Editing an antibody Fv against the phosphatase NudJ

The target is the bacterial phosphatase NudJ: MTGWRPTVAAIIERNGRFLVVEETDGVHPERVFNQPAGHVDPGETMLEAVVRETMEETGLPFTPRAFLGVYHLKAKNGRDYLRSAFIGTVPEGREPAPRDPVILACHWLTREEINARPRSSVVVACIDDYLAGTRYPLSVVEHVFSDR

The starting Fv, with VH and VL each numbered sequentially from its first residue, is: VH: DVQLQESGPSLVKPSQTLSLTCSVTGDSFSSNVWSWIRKFPGNRLEYMGYVSYNGYTEYNPSLKSRISITRDTSKNQYYLDLNSVTTEDTATYYCANLDEGYWGQGTLVTVSA VL: DIVLTQSPATLSVTPGNSVSLSCRASQSVKAYLHWYQQKSHESPRLLIKYGSERVSGIPSRFRGRGRGTRFRLSINSVETEDFGMYFCQQDRTDIATFGGGTKLEIK

Predicted complex (target, then binder):
């Protein structure tokens, strides 16, 4: 299973709007929308990764509340991404501001606004599953550290 | 085990097309990204571009007008064509899968009149 | 374009001593930074993935750390087989880039 990229994403909704980041792929100039998201680093749990990525990309402390699901994204270039999506909240009264200069902006957008320029189809798929009421307790995500 | 091996001419004249082949053994192209990288005199490495298993390509913008990377899945080979070469294209050329850390042995191509 | 700047360009060390190599990115690459060793007349050899993950078969004296724009490769108790070139490489962007390299040589 070489070549897989384990990632996490944060689904953050407030009054019908979702916290998203605006980014590029570094090759093409098109600016697209994504959830706060990134790689699970060596030695990190998925929960640690999603909190860290949200802080880096939006400047906001993320509190995971539920698990949304696992999404297998086969990217256009053929790479496999395993995206674990978490539902949660950020503090009210704080404006998002990226701490990572690759992130061009943060927005609170409706599903329709996001769907105009999503990074990939998984971005909207996560929102649609959330809106359909999909939620699992965080306890379904278990980090087991084996000695063998 | 996966092995990559470059083949092609070691000497190319200016203005011609540099054409190289990478032969891949011990793996298939499925779910993989296959790249060309070159190392100039002075040890500078440059990522040239890739072809994926489904034929999708992306190229370094500095080479975009001159480069083509293609593949033949029936032969487990992929190819580099670099048009209109100059002496500045003299380098050791590697085929590689960077995701897995697989590299060919490299082939020195000299561009000289 | 993400530029990777490696320092020092050359590092002279007596075997048995420890060294630290630096790689700085012009913008964040998150954890998408990898380290290679290249000895004379050999292909690059992947040492560290994702800033800190040692590849299977790489000796424990090699350690990577960092995230974002600042990364380091440490070699504890350098051995004679460790001399050569070291490159950092990022793939946060679809087109990867490499650092200019650090030459590790015997003092």
């Amino acid at each position: 299973m070489t070549g897989w990229r384990p990632t996490v994403a944060a689904i953050i909704e407030r009054n019908g709007r979702f916290l998203v980041v605006e980014e590029t792929d570094g090759v093409h100039p098109e600016r697209v929308f994504n959830q706060p998201a990134g790689h699970v680093d060596p030695g990190e749990t998925m929960l640690e990764a999603v909190v860290r990525e949200t802080m880096e990309e939006t400047g906001l402390p993320f509190t995971p509340r539920a698990f949304l699901g696992v999404y297998h994204l086969k990217a256009k270039n053929g790479r496999d991404y395993l995206r674990s999506a978490f539902i949660g909240t950020v503090p009210e009264g704080r404006e998002p501001a990226p701490r990572d200069p690759v992130i061009l902006a943060c927005h609170w957008l409706t599903r329709e606004e996001i769907n105009a320029r999503p990074r990939s189809s998984v971005v909207v798929a996560c929102i649609d599953d959330y809106l359909a009421g999909t939620r699992y307790p965080l306890s379904v995500v278990e980090h087991v550290f084996s000695d063998r | 085990d996966v092995q990559l091996q470059e083949s092609g001419p070691s000497l190319v004249k200016p203005s011609q097309t540099l054409s190289l082949t990478c032969s891949v053994t011990g793996d298939s192209f499925s779910s993989n990204v296959w790249s060309w990288i070159r190392k100039f005199p002075g040890n500078r490495l440059e990522y040239m571009g890739y072809v994926s298993y489904n034929g999708y390509t992306e190229y370094n913008p500095s080479l975009k007008s001159r480069i083509s990377i293609t593949r033949d899945t029936s032969k487990n080979q992929y190819y580099l064509d670099l048009n209109s070469v100059t002496t500045e294209d003299t380098a050791t050329y590697y085929c590689a899968n960077l995701d897995e850390g697989y590299w060919g042995q490299g082939t020195l191509v000299t561009v000289s009149a | 374009d993400i530029v990777l700047t490696q320092s020092p360009a050359t590092l002279s060390v007596t075997p048995g001593n420890s060294v630290s190599l630096s790689c700085r990115a012009s913008q964040s690459v998150k954890a998408y930074l990898h380290w290679y060793q290249q000895k004379s007349h050999e292909s690059p050899r992947l040492l560290i993935k994702y800033g800190s993950e040692r590849v299977s078969g790489i000796p424990s004296r090699f350690r990577g750390r960092g995230r974002g724009t600042r990364f380091r490769l440490s070699i504890n108790s350098v051995e004679t087989e460790d001399f050569g070139m070291y490159f950092c490489q990022q793939d946060r962007t679809d087109i990867a880039t490499f650092g200019g390299g650090t030459k590790l040589e015997i003092k």

All structures and changes in binding described here are computational predictions, and none has been confirmed by measurement.

Round 1. The edit is VH Ser52Pro/VL Asp94Ala, and the predicted verdict is that it strongly destabilizes binding. In the parent, VH Ser52 in CDR-H2 rests against target Asn77, while VL Asp94 in CDR-L3 forms a hydrogen bond to the same loop residue. The variant has no reliably placed complex from which to read new contacts. Proline restricts the backbone and alanine has no polar side chain, so either could disturb the fit around Asn77, but this pairing cannot tell us which. The starting design remains the parent.

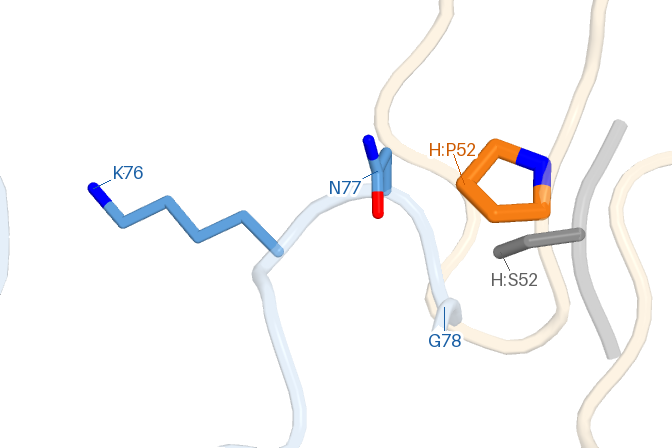
VH Ser52Pro beside target Lys76, Asn77 and Gly78, with the old side chain in gray, the new one in orange and the target's residues in blue. Each close-up shows one of several predicted models, with close polar atoms joined by dashes; a bond that most other predictions lack is treated as absent in the text.

Round 2. The VH Asp99Gly/VL Glu53Asp variant is predicted to bind the target far worse. VH Asp99 in CDR-H3 normally forms salt bridges with Arg5 and Arg79 on the target's strands, and VL Glu53 in CDR-L2 lies against target Pro42. Again, the prediction does not settle on a trustworthy arrangement. Glycine removes the negative charge facing those arginines, which looks more serious than shortening a glutamate, although neither edit is tested alone. Both are dropped.

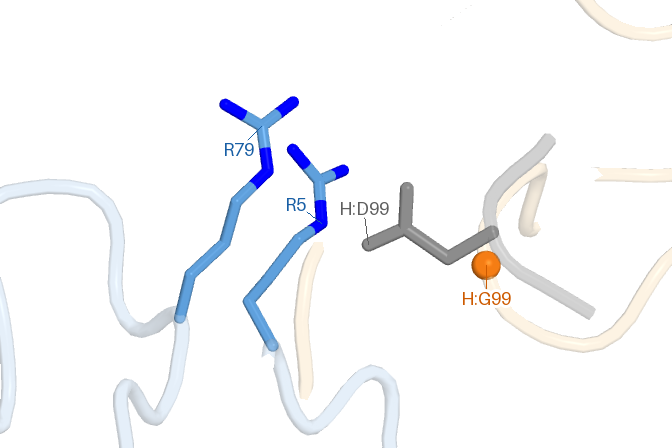
VH Asp99Gly with target Arg5 and Arg79.

Round 3. For VH Glu100Ile/VL Arg92Tyr, the computed binding outcome relative to the parent is a loss. VH Glu100 in CDR-H3 starts out hydrogen bonded to target Thr2 and the backbone of Gly3. VL Arg92 in CDR-L3 pairs with target Asp100 and leans on Val102. The variant's position on the target is too uncertain to describe. Isoleucine cannot make side-chain hydrogen bonds and tyrosine cannot supply a positive charge, so either change might be responsible. The parent stays.

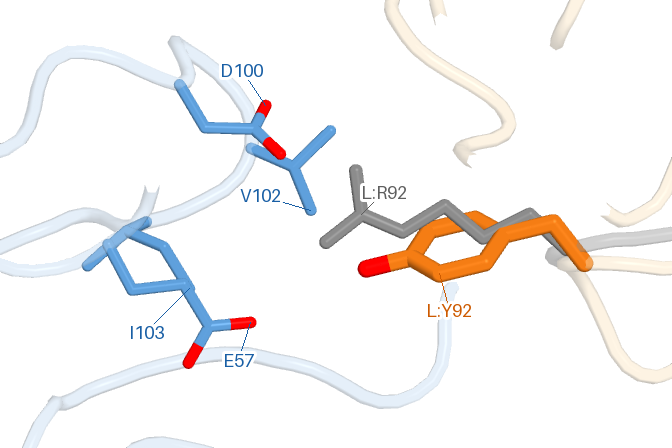
VL Arg92Tyr with target Glu57, Asp100, Val102 and Ile103.

Round 4. With VL Tyr32Leu, predicted binding appears enhanced. This CDR-L1 position touches target His39, a strand residue, both as tyrosine and as leucine. Meanwhile, VL Tyr50 loses its own contact with His39. A smaller nonpolar side chain may sit more comfortably against the histidine ring, but the contacts alone do not explain the gain. This variant becomes the parent.

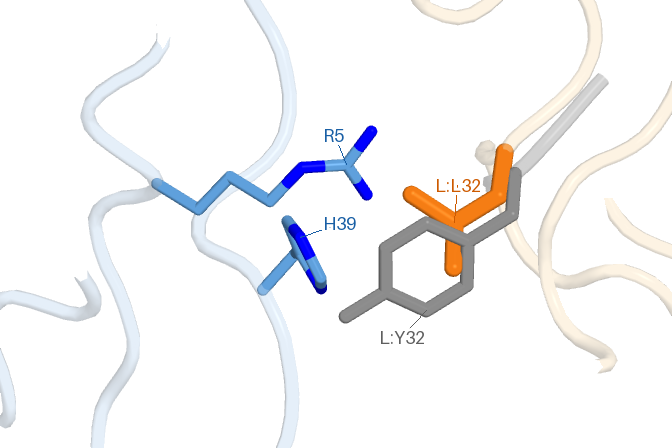
VL Tyr32Leu with target Arg5 and His39.

Round 5. The edit is VL Thr93Phe, which is predicted to stabilize binding. In the current parent, this CDR-L3 threonine only grazes target Asp25 and Gly26. Phenylalanine settles against Gly26 and reaches Val102 on a different target loop, while neighboring VL Asp94 loses contact with target Val27. Glycine leaves its backbone open to a flat ring and valine offers a nonpolar surface, so the likely benefit is filling space that threonine is too small to occupy. The edit is carried forward.

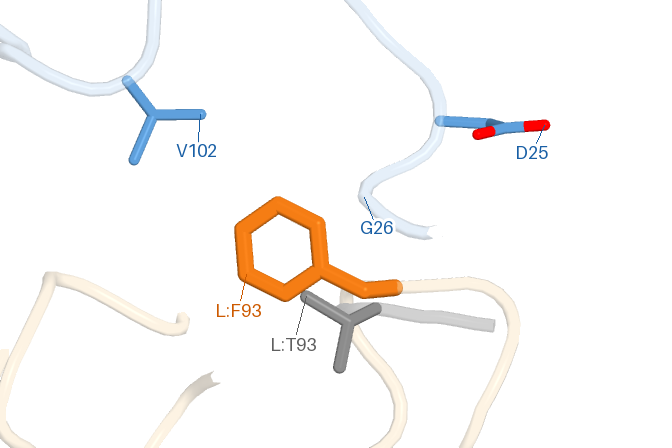
VL Thr93Phe with target Asp25, Gly26 and Val102.

Round 6. The VH Ser30Ala variant is expected to bind about as well as the parent. The serine, in CDR-H1, has no persistent contact with the target, and alanine just brushes target Lys74. Elsewhere, VH Glu100 picks up a hydrogen bond to target Thr2, with no evident benefit. Removing a hydroxyl that has no target partner probably changes little. The edit is not kept.

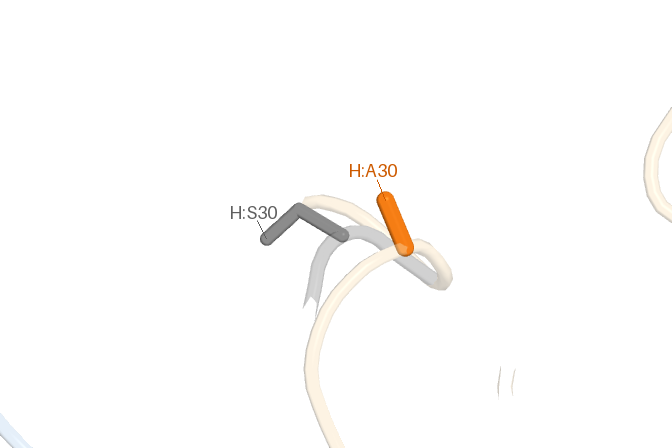
VH Ser30Ala, with no target residue near enough to be drawn.

Round 7. For VL Ser28Tyr, the predicted binding outcome against the parent is a gain. The CDR-L1 serine only skims target Asp100 and Val102. Tyrosine lies against target Asp100 and Pro101 and extends to Glu56 in a target helix, which it both touches and hydrogen bonds to. Adjacent VL Gln27 gives up its contact with Val102. Tyrosine plausibly suits this site because its ring covers the loop surface while its hydroxyl finds an acidic partner. This is the new parent.

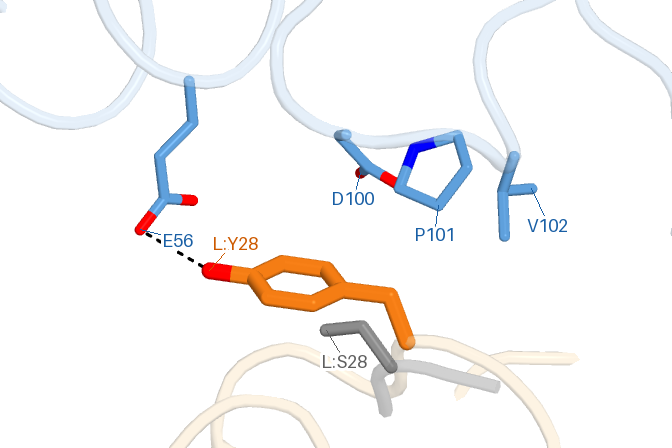
VL Ser28Tyr with target Glu56, Asp100, Pro101 and Val102.

Round 8. In the presence of VH Asn32Ile/Val33Ser, modelled binding appears stronger. Of these CDR-H1 residues, Asn32 previously touches target Arg79, and Val33 touches both Asn77 and Arg79. Afterward, Ile32 makes only glancing contact with target Gly78, while Ser33 hydrogen bonds to the backbone of Asn77. Further hydrogen bonds form from the VH Ser31 backbone to target Lys74 and from VH Ser52 to the backbone of target Gly78. VL Asp94 also no longer sits near the like charge of target Asp25. Trading packing for hydrogen bonds may seat this stretch of the target better, though the credit belongs to the pair. Both edits pass into the parent.

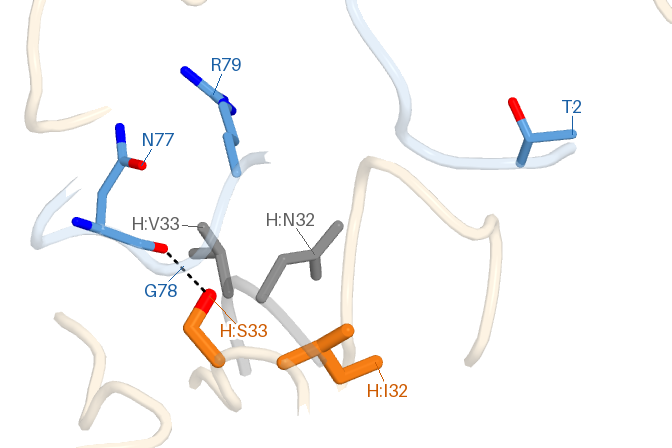
VH Asn32Ile/Val33Ser with target Thr2, Asn77, Gly78 and Arg79.

Round 9. The edit is VH Glu58Asp/VL Ile95Glu, and the computed verdict is that it destabilizes binding. VH Glu58 in CDR-H2 lies against target Val27 and hydrogen bonds to His28, whereas the shorter aspartate holds no lasting contact. VL Ile95 in CDR-L3 also rests on Val27, which the replacement glutamate scarcely reaches. The bond from VH Ser52 to the target Gly78 backbone disappears too. Lost reach and a charge placed beside a nonpolar residue are both plausible causes. Neither edit is kept.

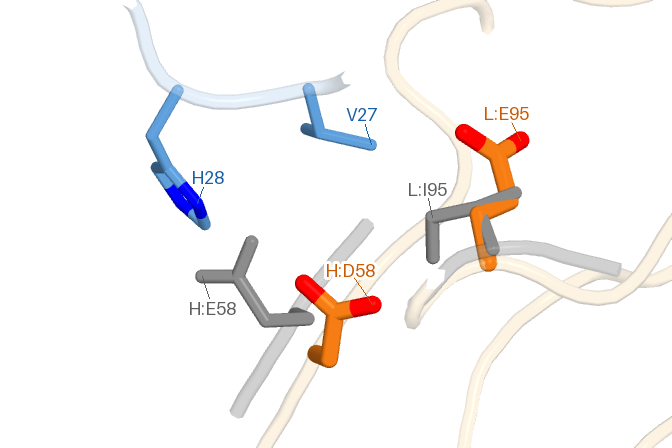
VH Glu58Asp/VL Ile95Glu with target Val27 and His28.

Round 10. The VL Glu53Gln variant is predicted to bind about as well as the parent. Glutamine retains the CDR-L2 contact with target Pro42. The two side chains are nearly the same shape, which suggests that this contact does not depend on charge. The result makes VH Asp99Gly a more tempting explanation for round 2, but aspartate at VL position 53 is still untested alone. The parent keeps glutamate.

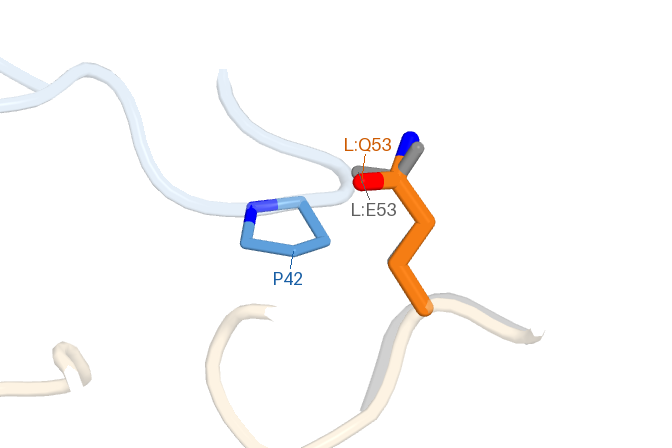
VL Glu53Gln with target Pro42.

Round 11. For VH Glu100Asp, the modelled binding outcome relative to the parent is a wash. Like glutamate, the CDR-H3 aspartate touches target Thr2 and hydrogen bonds to the Gly3 backbone. It adds a hydrogen bond to Thr2, while VL Asp94 comes close to target Asp25 again. The target's N-terminal loop seems to accommodate either acid, consistent with the idea that the isoleucine of round 3 lacks a useful polar group. The parent is unchanged.

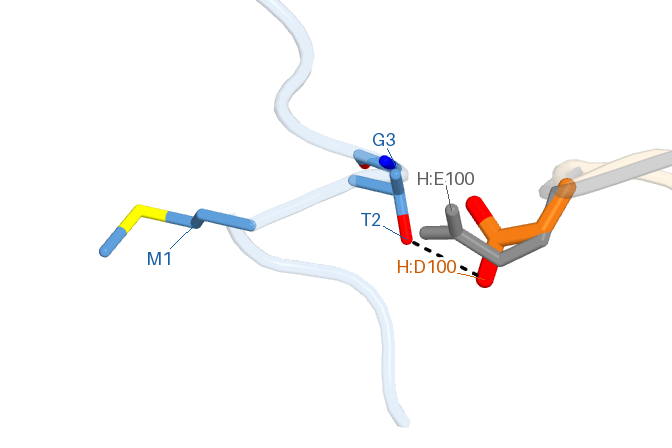
VH Glu100Asp with target Met1, Thr2 and Gly3.

Round 12. With VH Tyr50Glu, predicted binding appears greatly diminished. The CDR-H2 tyrosine lies against target Asn77, and glutamate exchanges that contact for a salt bridge with target Arg79. The surroundings shift as well. VH Ser31 and Ser33 lose their hydrogen bonds to target Lys74 and Asn77, and VH Ser52 switches from the backbone of Lys76 to that of Asn77. VH Asn54 now bonds to the Lys76 backbone, and VH Ile32 presses on Gly78. The ring probably helps hold this target loop in place, and the new contacts, salt bridge included, do not make up for its removal. The edit is dropped.

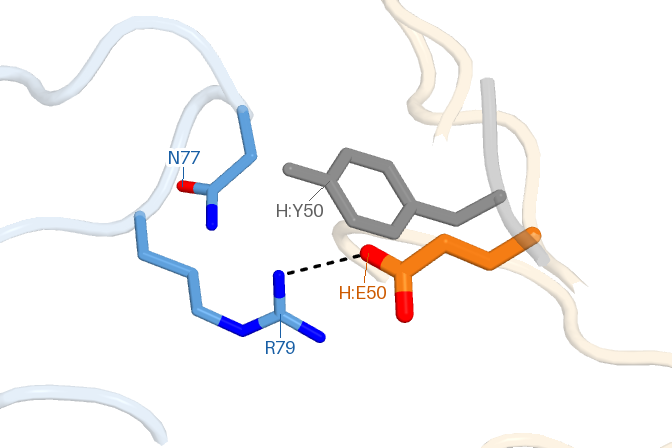
VH Tyr50Glu with target Asn77 and Arg79.

Round 13. The edit is VH Gly101Leu, and it is predicted to be neutral for binding. Neither residue at this CDR-H3 position makes sustained contact with the target, so the added nonpolar bulk apparently has nothing to cover. VL Asp94 again approaches target Asp25 without a clear penalty. The parent keeps glycine.

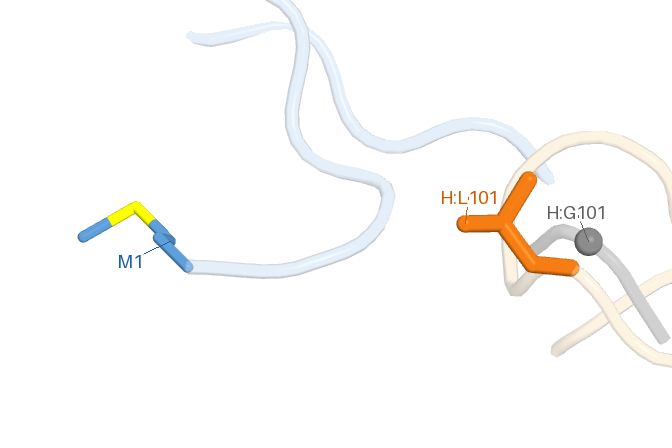
VH Gly101Leu with target Met1.

Round 14. The VL Ser52Ile variant is expected to bind about as well as the parent. In CDR-L2, isoleucine turns serine's faint contact with target Pro42 into real packing. However, framework residue VL Arg67 loses its salt bridge with target Glu53, and VL Asp94 once more lies near target Asp25. These changes may offset one another, or each may be too small to matter. The edit is not carried forward.

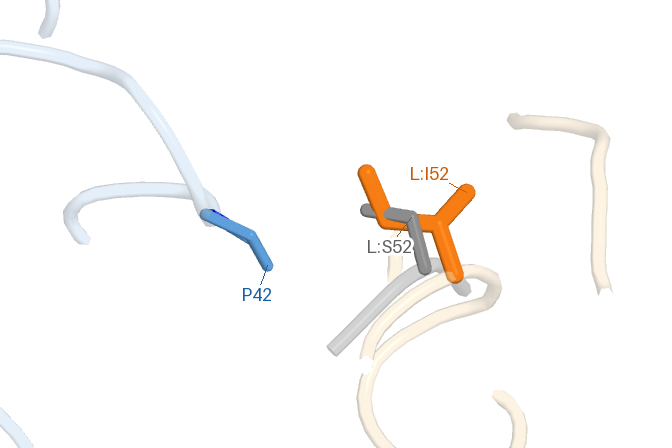
VL Ser52Ile with target Pro42.

The best design overall is the parent established in round 8, carrying VH Asn32Ile/Val33Ser and VL Ser28Tyr/Tyr32Leu/Thr93Phe. It is predicted to bind far better than the starting Fv, and its interface is modelled with confidence.

Its sequence is: VH: DVQLQESGPSLVKPSQTLSLTCSVTGDSFSSISWSWIRKFPGNRLEYMGYVSYNGYTEYNPSLKSRISITRDTSKNQYYLDLNSVTTEDTATYYCANLDEGYWGQGTLVTVSA VL: DIVLTQSPATLSVTPGNSVSLSCRASQYVKALLHWYQQKSHESPRLLIKYGSERVSGIPSRFRGRGRGTRFRLSINSVETEDFGMYFCQQDRFDIATFGGGTKLEIK

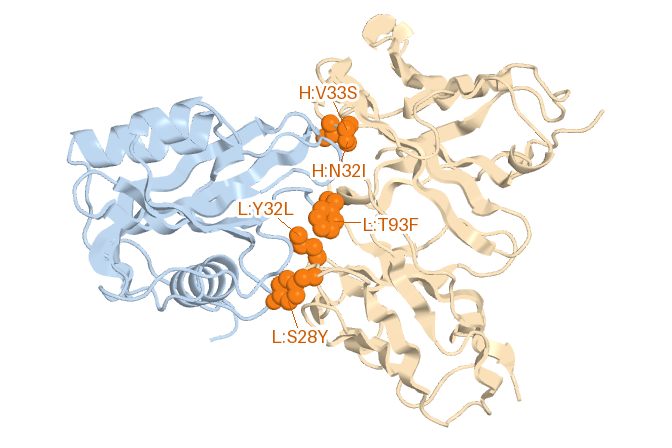
The whole final complex, with the target in pale blue, the binder in pale orange and the side chains that differ from the start as orange spheres.

Against NudJ, the predictions favor holding the target's Lys74 to Arg79 stretch with aromatic packing and hydrogen bonds. VH Tyr50 supplies the ring against Asn77, supported by VH Tyr53 and Tyr56, while serines at VH positions 31, 33 and 52 supply the bonds. On VL, they favor large rings where small residues hardly reach the target: Phe93 over Gly26 and Val102, and Tyr28 between Pro101 and Glu56. Leucine is preferred to tyrosine at VL position 32, beside target His39.

The favored design also matches the target's charges. VH Asp99 and VL Asp91 face target Arg5 and Arg79, while VL Lys30, Arg67 and Arg92 meet the acidic surface formed by target Asp41, Glu53, Glu56, Glu57 and Asp100. None of these binder residues is edited alone, so their individual importance is inferred. Either acid serves at VH position 100, and the target's Val27 and His28 appear best met by the long VH Glu58 together with the nonpolar VL Ile95.

The predictions argue against trading the VH Tyr50 ring for an acid, even one that makes a salt bridge, and against the paired edits that strip polar or charged partners from Asn77, the arginines, the N-terminal loop and target Asp100. They also disfavor shortening VH Glu58 while charging VL position 95. The edits tried at VH positions 30 and 101, and the lone edits at VL positions 52 and 53, offer no predicted advantage.